# Side-chain substitutions in a minibinder against a CENP-V/GFA domain protein

Target, a CENP-V/GFA domain-containing protein from Myxococcia: MFGSCRAGRVAWSPSEGSPYLEKSTTTGGCLCGDVKYEIDGSISPIWLCHCSKCRRRTGSAFHASAVCSPDLFRWVSGEDSIQEYEDTPGYKVRFCPRCGSPVPSYLEQFGLVFLHVGALDGDPGRQIDHHIFVGSKAPWFAITDGHPQYHEHKPRQG

Starting binder, a helical design of 80 residues: DFIRYFVRQLRELIEAYERNKDQPEDSEEQKKYIKAAIENRQYFADIAYDFYYENGLSEEEQEELEYLLEKLAEIAEELQ

Folding the sequences together gives this model.
Amino acid sequence: MFGSCRAGRVAWSPSEGSPYLEKSTTTGGCLCGDVKYEIDGSISPIWLCHCSKCRRRTGSAFHASAVCSPDLFRWVSGEDSIQEYEDTPGYKVRFCPRCGSPVPSYLEQFGLVFLHVGALDGDPGRQIDHHIFVGSKAPWFAITDGHPQYHEHKPRQG
Amino acid sequence: DFIRYFVRQLRELIEAYERNKDQPEDSEEQKKYIKAAIENRQYFADIAYDFYYENGLSEEEQEELEYLLEKLAEIAEELQ
């Protein structure tokens, strides 16, 4: 539970939350606690989307995004209360109606679950991989990490 | 499996667009609706491709998805 390290740069103890364990469970939820979910396994690398829709829906400089397999995802509580707003065809915003927090969406046509990484508890075991739509970046925000920046979409790996 | 469903959904979207783009009855509102659907699908399709690519795609699956995603991108360009 507690790492033995208080010296900053020293890694946590191998006997505690080892990344070499077979599985890890990441939890997440809305602000008020009505909606809770779990991811039992890996998520994708995290990307930061700077497009104007992502900035509006978060009220932030970007959306921190990831996906996971539906096989790894489950609602713990509050699923029946979730509401949805469709801005344009195929762009859906799901949220807790009590507190307004965004909650995961099924990308049914793609067989994936779309995650709001900022709502996850603890460390999901993945890092920021890249930025997309930096052509729409908030003018008051500076990207200072060394990760790749794409004007629109990331080029495919194939 | 999810990959075959993904391929089918992309193919059906492209085919539906191509059948309907020459329909004289389409209102400007309907055309804007279709444009938004194409653009939103393109965004998530690339995300899905990268996810499945990292988890392993057969050569056949990769070729088909790349073809369909290129077609989708061409359609999105036409609509700008």

The binder met the target mainly through its second helix. On the target, the site comprised a largely nonpolar surface (Trp47, Val67, Leu107, Leu112, Phe114, Ile132), loops around Pro89 and Phe110, and a polar tail from His153 to Gly158. All structures and effects on binding described here were computed, not measured in a laboratory. Each step modified the running best, initially the starting binder.

## 1. Binder positions 51 and 62

Leucine in place of Phe51 and glycine in place of Gln62 gave a large predicted decline in affinity from the running best. No reliable binding pose emerged. Phe51 had rested against target Ser44, Val67, Cys68 and Leu112, while Gln62 only grazed target Gly158. A smaller side chain at 51 and a helix-weakening glycine could both have contributed.

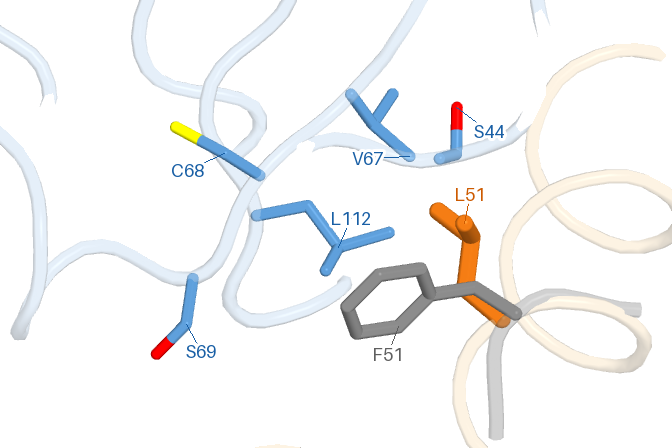
Leucine in place of Phe51, overlaid on the earlier pose near target Ser44, Val67 and Leu112, with the old side chain gray, the new one orange and target residues blue. Dashes in these pictures mark polar contacts in a single prediction; a bond that most other predictions lack is treated as absent in the text.

## 2. Binder position 47

Asparagine in place of Ile47 was predicted to come out far behind the running best. Isoleucine had lain against target Trp47. Asparagine kept that contact, reached target Ile132 and hydrogen-bonded to target His130, but binder Ala48 and Phe51 lost contact with target Phe110 and Val67, respectively. The new bond probably could not repay the cost of burying an amide among nonpolar groups.

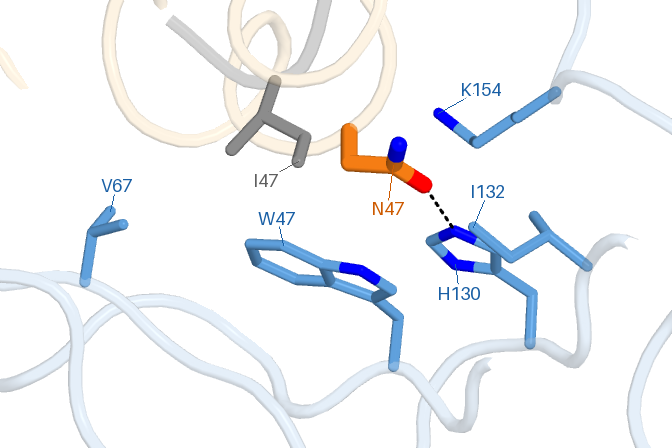
Asparagine in place of Ile47, with target Trp47, His130 and Ile132.

## 3. Binder position 46

Threonine in place of Asp46 reinforced the modelled interaction and was carried forward. Aspartate had formed a salt bridge with target Arg156, whereas threonine only brushed target His153 and Lys154. Elsewhere, binder Phe44 gained contact with target Tyr91, and binder Ala45 with target Phe110. Closer seating of the helix may have outweighed the lost ion pair.

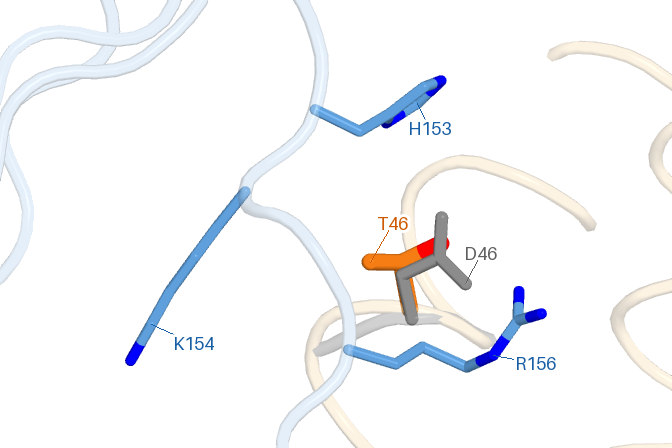
Threonine in place of Asp46, with target His153, Lys154 and Arg156.

## 4. Binder position 48

With isoleucine in place of Ala48, the binder was expected to bind much less tightly. Isoleucine retained alanine's contact with target Phe110 and added target Leu112, but the binder moved. Its Asn40 lost a hydrogen bond to target Thr88, and its Asp50 approached the like-charged target Asp129. This suggested room for little more than a methyl group.

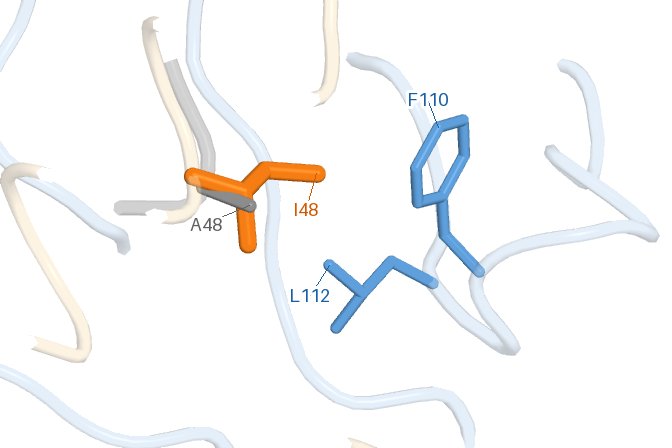
Isoleucine in place of Ala48, with target Phe110 and Leu112.

## 5. Binder position 40

Phenylalanine in place of Asn40 amounted to a large downgrade in predicted binding. Asparagine had hydrogen-bonded to target Thr88 and the Pro89 backbone while nestling against Gly90 and Tyr91 of the same chain. The variant could not be placed with confidence. A phenyl ring can make neither bond and was probably too bulky for this loop.

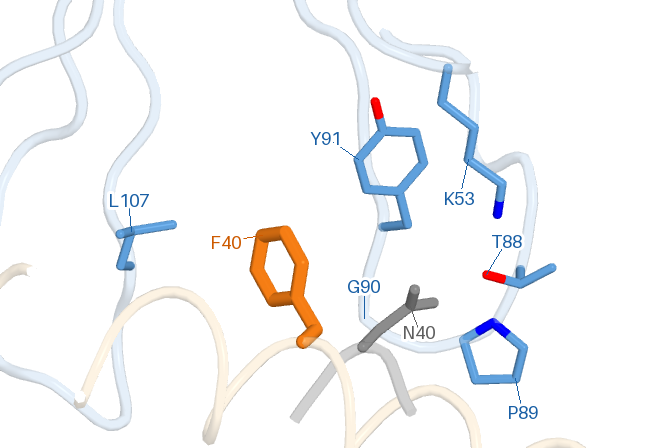
Phenylalanine in place of Asn40, with target Thr88, Pro89, Gly90 and Tyr91.

## 6. Binder position 46

Glutamine in place of Thr46 brought a decline in computed affinity from the running best. Where threonine had made only glancing contacts, glutamine leaned on target His153 and hydrogen-bonded to target Arg156. These added contacts did not explain the result, although threonine had now outperformed both side chains that engaged Arg156.

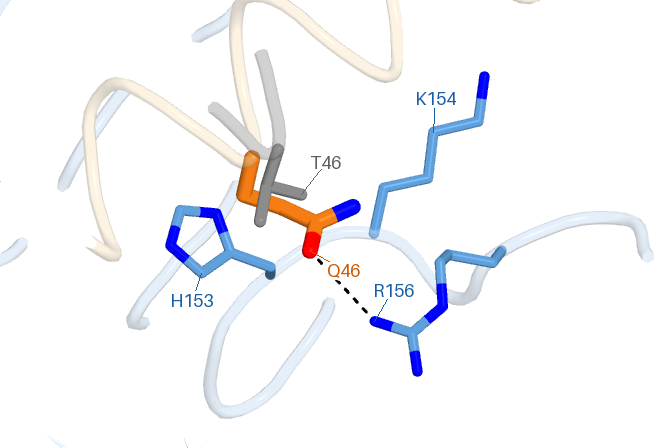
Glutamine in place of Thr46, with target His153, Lys154 and Arg156.

## 7. Binder position 44

Methionine in place of Phe44 was predicted to fall behind the running best. The ring had touched target Tyr91, Leu107, Phe110 and Phe114; methionine kept only Leu107 and Phe110. Binder Tyr43 also lost contact with target Cys49. A flexible chain apparently filled this aromatic pocket less completely than a broad ring.

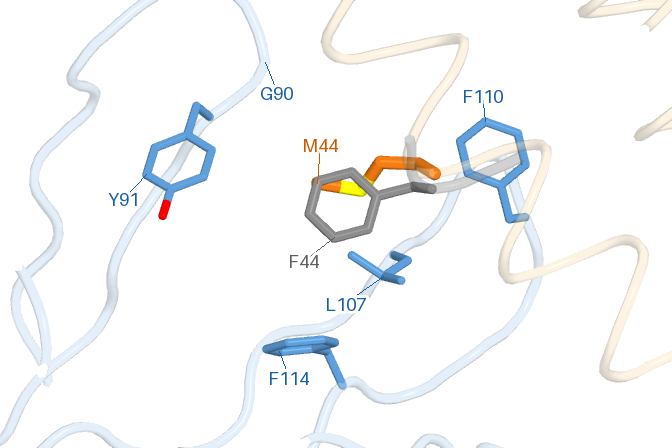
Methionine in place of Phe44, with target Tyr91, Leu107, Phe110 and Phe114.

## 8. Binder positions 1, 2, 33 and 50

Glycine in place of Asp1, leucine in place of Phe2, leucine in place of Tyr33 and alanine in place of Asp50 severely undermined the modelled interaction, leaving no dependable pose. Asp1 had lacked a steady partner. Phe2 had covered target Pro70 and Gly111, Tyr33 had lain on target Pro89, and Asp50 had skirted target Lys154, Arg156 and Gln157. The effects of removing the rings and the charges could not be separated.

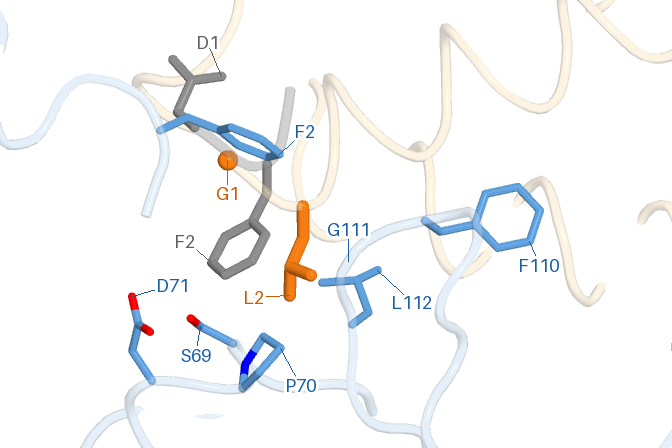
Leucine in place of Phe2 and glycine in place of Asp1, overlaid on the earlier pose near target Pro70 and Gly111.

## 9. Binder position 41

With methionine in place of Arg41, the binder was expected to bind about as tightly, and the running best was retained. Methionine preserved arginine's contact with target Phe110 but not with target Gln109. Binder Asn40 also lost its bond to target Thr88 and its contact with target Tyr91, without evident penalty. The positive charge at 41 appeared dispensable.

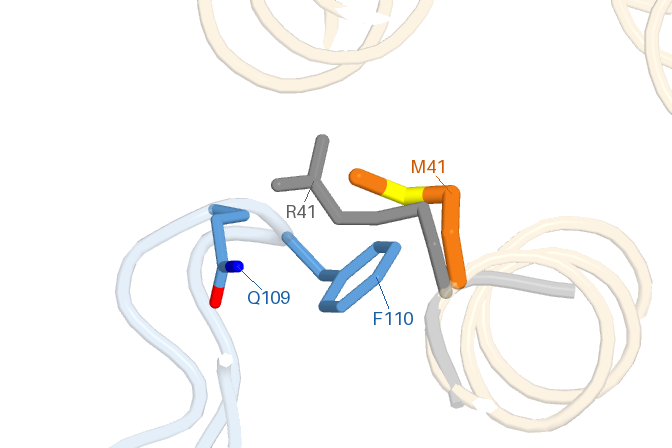
Methionine in place of Arg41, with target Gln109 and Phe110.

## 10. Binder positions 6, 54, 62 and 66

Glutamine in place of Phe6, tyrosine in place of Glu54, tyrosine in place of Gln62 and serine in place of Glu66 were together a large downgrade in predicted binding. Gln6 stayed against target Phe110 and bonded to the target Gln109 backbone. Tyr54 exchanged target Pro45 for target Arg9, Tyr62 bonded to the target Gln157 backbone, and Ser66 remained peripheral. The new hydrogen bonds came with a displaced pose, for which no single substitution could be blamed.

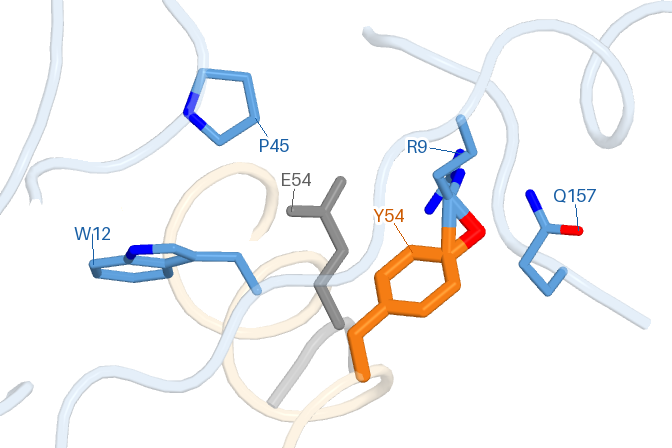
Tyrosine in place of Glu54, with target Arg9, Trp12, Pro45 and Gln157.

## 11. Binder positions 5, 9, 36 and 40

Phenylalanine in place of Tyr5, tryptophan in place of Gln9, serine in place of Ala36 and leucine in place of Asn40 produced a steep decline in computed affinity. Position 5 let go of target Glu108 and Gln109, Trp9 added contact with target Phe110, and Ser36 sat more loosely on target Thr88. Leu40 touched only target Tyr91. Its lost hydrogen bonds were a plausible cause, though not an isolated one.

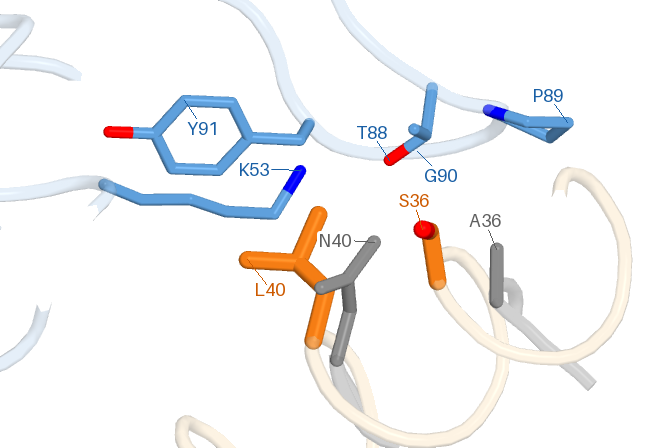
Leucine in place of Asn40 and serine in place of Ala36, with target Thr88, Pro89 and Tyr91.

## 12. Binder positions 37 and 66

The variant with glutamine in place of Ala37 and asparagine in place of Glu66 was predicted to come out ahead, and it became the running best. Gln37 settled against target Pro89, which alanine had scarcely reached. Asn66 hydrogen-bonded to target Arg156, which glutamate had only grazed. Either or both may have helped by securing the edges of the interface.

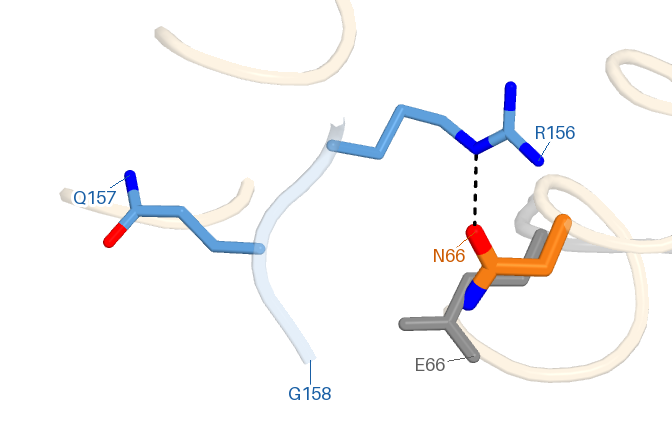
Asparagine in place of Glu66, with target Arg156, Gln157 and Gly158.

## 13. Binder positions 40, 48, 51 and 54

Threonine in place of Asn40, methionine in place of Ala48, tyrosine in place of Phe51 and tyrosine in place of Glu54 greatly weakened the modelled interaction. The binder's placement became uncertain. The original residues had supplied bonds to the target Pro89 loop, a close fit on target Phe110, packing near target Val67 and a bond to target Gln157, respectively. Crowding at 48 would agree with step 4, but any of these substitutions could have contributed.

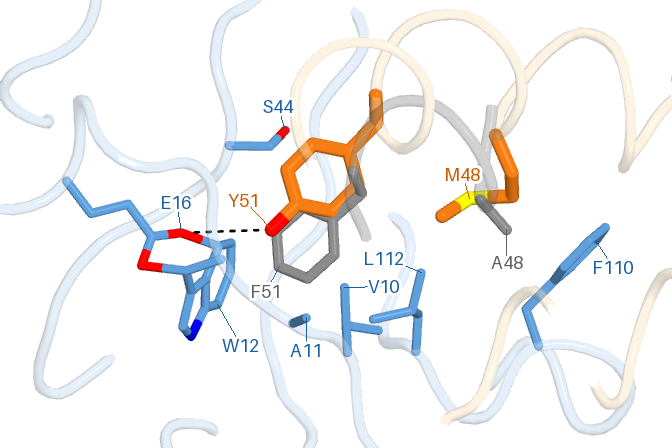
Tyrosine in place of Phe51 and methionine in place of Ala48, with target Ser44, Phe110 and Leu112.

## 14. Binder positions 9, 36, 40 and 66

With methionine in place of Gln9, threonine in place of Ala36, valine in place of Asn40 and methionine in place of Asn66, the binder was expected to bind far less tightly. No credible pose was obtained. Gln9 and Ala36 had contacted target Gln109 and Thr88, respectively. Val40 and Met66 lacked the amides that had bonded to the target's Pro89 loop and Arg156, a possible but unisolated cause.

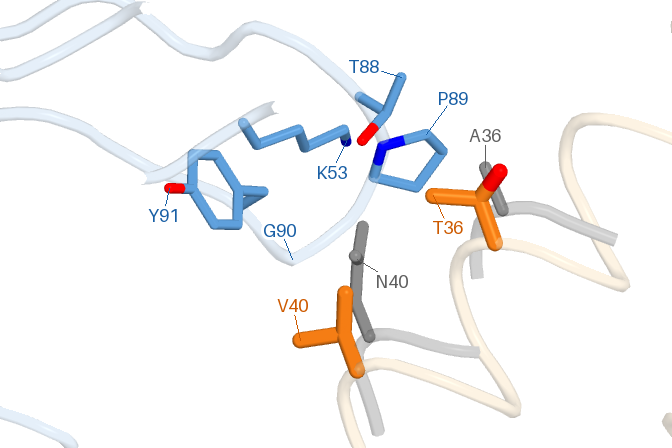
Valine in place of Asn40 and threonine in place of Ala36, overlaid on the earlier pose near target Thr88, Pro89 and Tyr91.

## 15. Binder positions 44 and 47

Isoleucine in place of Phe44 and asparagine in place of Ile47 represented a major downgrade in predicted binding. Ile44 held most of the ring's partners but lost target Tyr91, and Asn47 again bonded to target His130. Binder Ala36, Gln37 and Asn40 lost contacts at target Thr88 and Pro89. Since Asn47 alone had been very unfavorable, the cost of Ile44 remained unknown.

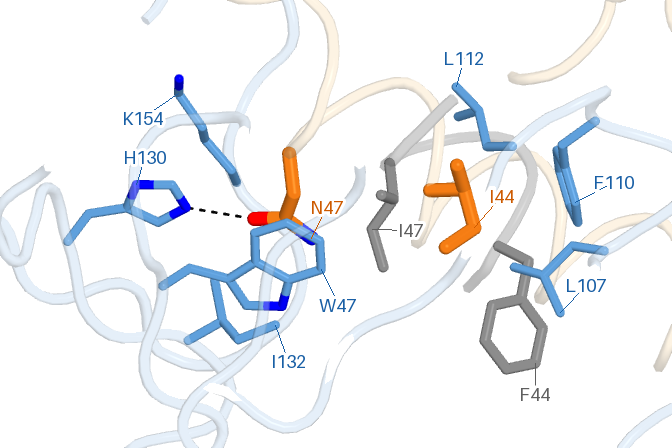
Isoleucine in place of Phe44 and asparagine in place of Ile47, with target Trp47, Leu107, Phe110 and His130.

## 16. Binder position 40

Glycine in place of Asn40 caused a sharp decline in computed affinity. The position lost all stable contact with target Thr88 through Tyr91, and binder Asp50 lost a salt bridge with target Lys154. Glycine may also have loosened the helix. Because both removing and enlarging the side chain were unfavorable, asparagine's particular size and hydrogen bonding seemed to matter.

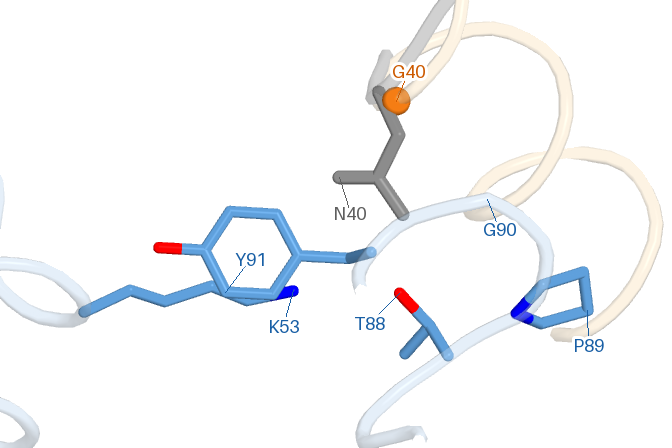
Glycine in place of Asn40, with target Thr88, Pro89, Gly90 and Tyr91.

## 17. Binder positions 2, 39, 41 and 70

Leucine in place of Phe2, glycine in place of Glu39, alanine in place of Arg41 and aspartate in place of Glu70 were predicted to come out ahead of the running best, and all were carried forward. Leu2 made lighter contact with target Gly111, and position 39 still had no steady partner. Ala41 gave up a bond to target Gln109 and most of the contact with target Phe110. Asp70 preserved the salt bridge to target Arg156. Binder Ile47 newly reached target Val67, but the contacts did not clearly account for the gain.

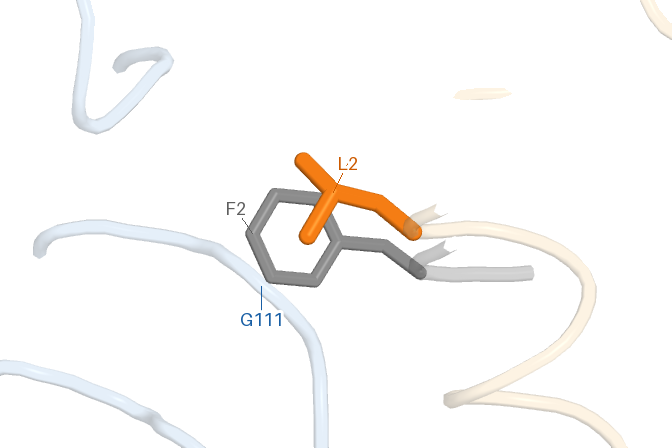
Leucine in place of Phe2, with target Gly111.

## 18. Binder position 54

Arginine in place of Glu54 strongly undermined the modelled interaction. Glutamate had hydrogen-bonded to target Gln157, whereas arginine found no stable partner. The binder shifted, and its Ala36 and Gln37 left target Thr88 and Pro89. A long, positive side chain may have been poorly suited to the neighborhood of the target's basic tail.

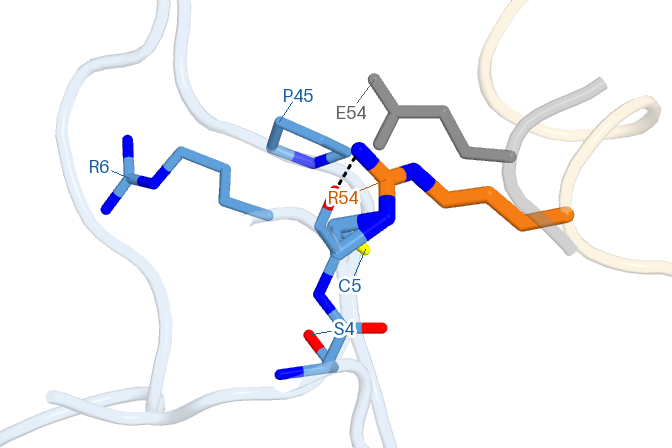
Arginine in place of Glu54, with the earlier binder overlaid on the new pose near target Ser4, Cys5, Arg6 and Pro45.

## 19. Binder position 47

With asparagine in place of Ile47, the binder was expected to bind much less tightly than the running best. Asparagine again touched target Trp47 and Ile132 and bonded to target His130, but it lacked isoleucine's contact with target Val67. The pose moved, and contacts with target Thr88 and Pro89 were lost. As in step 2, a polar group appeared ill suited to this surface.

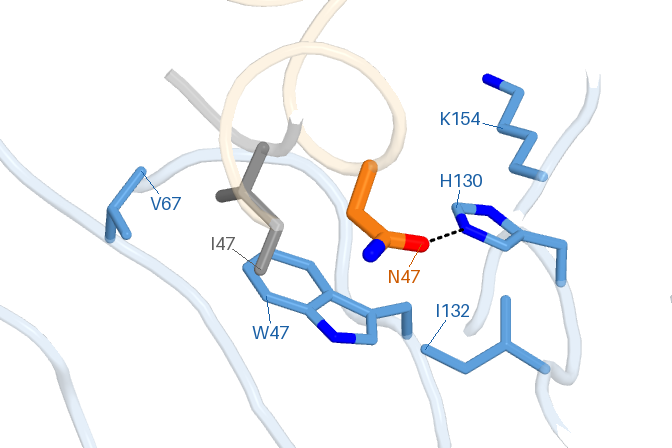
Asparagine in place of Ile47, with target Trp47, Val67, His130 and Ile132.

## The final design and what the target favors

The best design overall came from step 17. It carried Leu2, Gln37, Gly39, Ala41, Thr46, Asn66 and Asp70, had a confidently modelled interface, and was predicted to bind far better than the starting binder.

Final binder: DLIRYFVRQLRELIEAYERNKDQPEDSEEQKKYIKAQIGNAQYFATIAYDFYYENGLSEEEQEELNYLLDKLAEIAEELQ

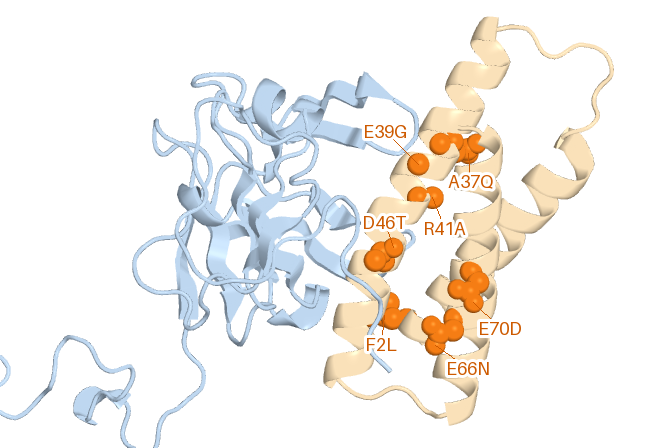
The final complex, with the target pale blue, the binder pale orange and side chains that differ from the start as orange spheres.

The predictions favored a closely fitted second helix. Its best-supported features were asparagine at 40 for the target's Thr88–Tyr91 loop, phenylalanine at 44 for the pocket around target Phe110 and Phe114, nonpolar isoleucine at 47 against target Trp47, and small alanine at 48. Binder Tyr43, Phe51 and Tyr52 extended this surface, although none was varied alone.

Along the target's tail, the favored design offered acidic or polar partners: binder Asp50 for Lys154, Glu54 for Gln157, and Asn66 and Asp70 for Arg156. Threonine was preferred at binder position 46 despite its light contact, and position 41 tolerated uncharged residues.

The predictions argued against replacing Asn40, trading the ring at 44 for methionine, burying an amide at 47, adding bulk at 48 or placing arginine at 54. A new hydrogen bond was not enough when it came at the expense of the helix's overall fit.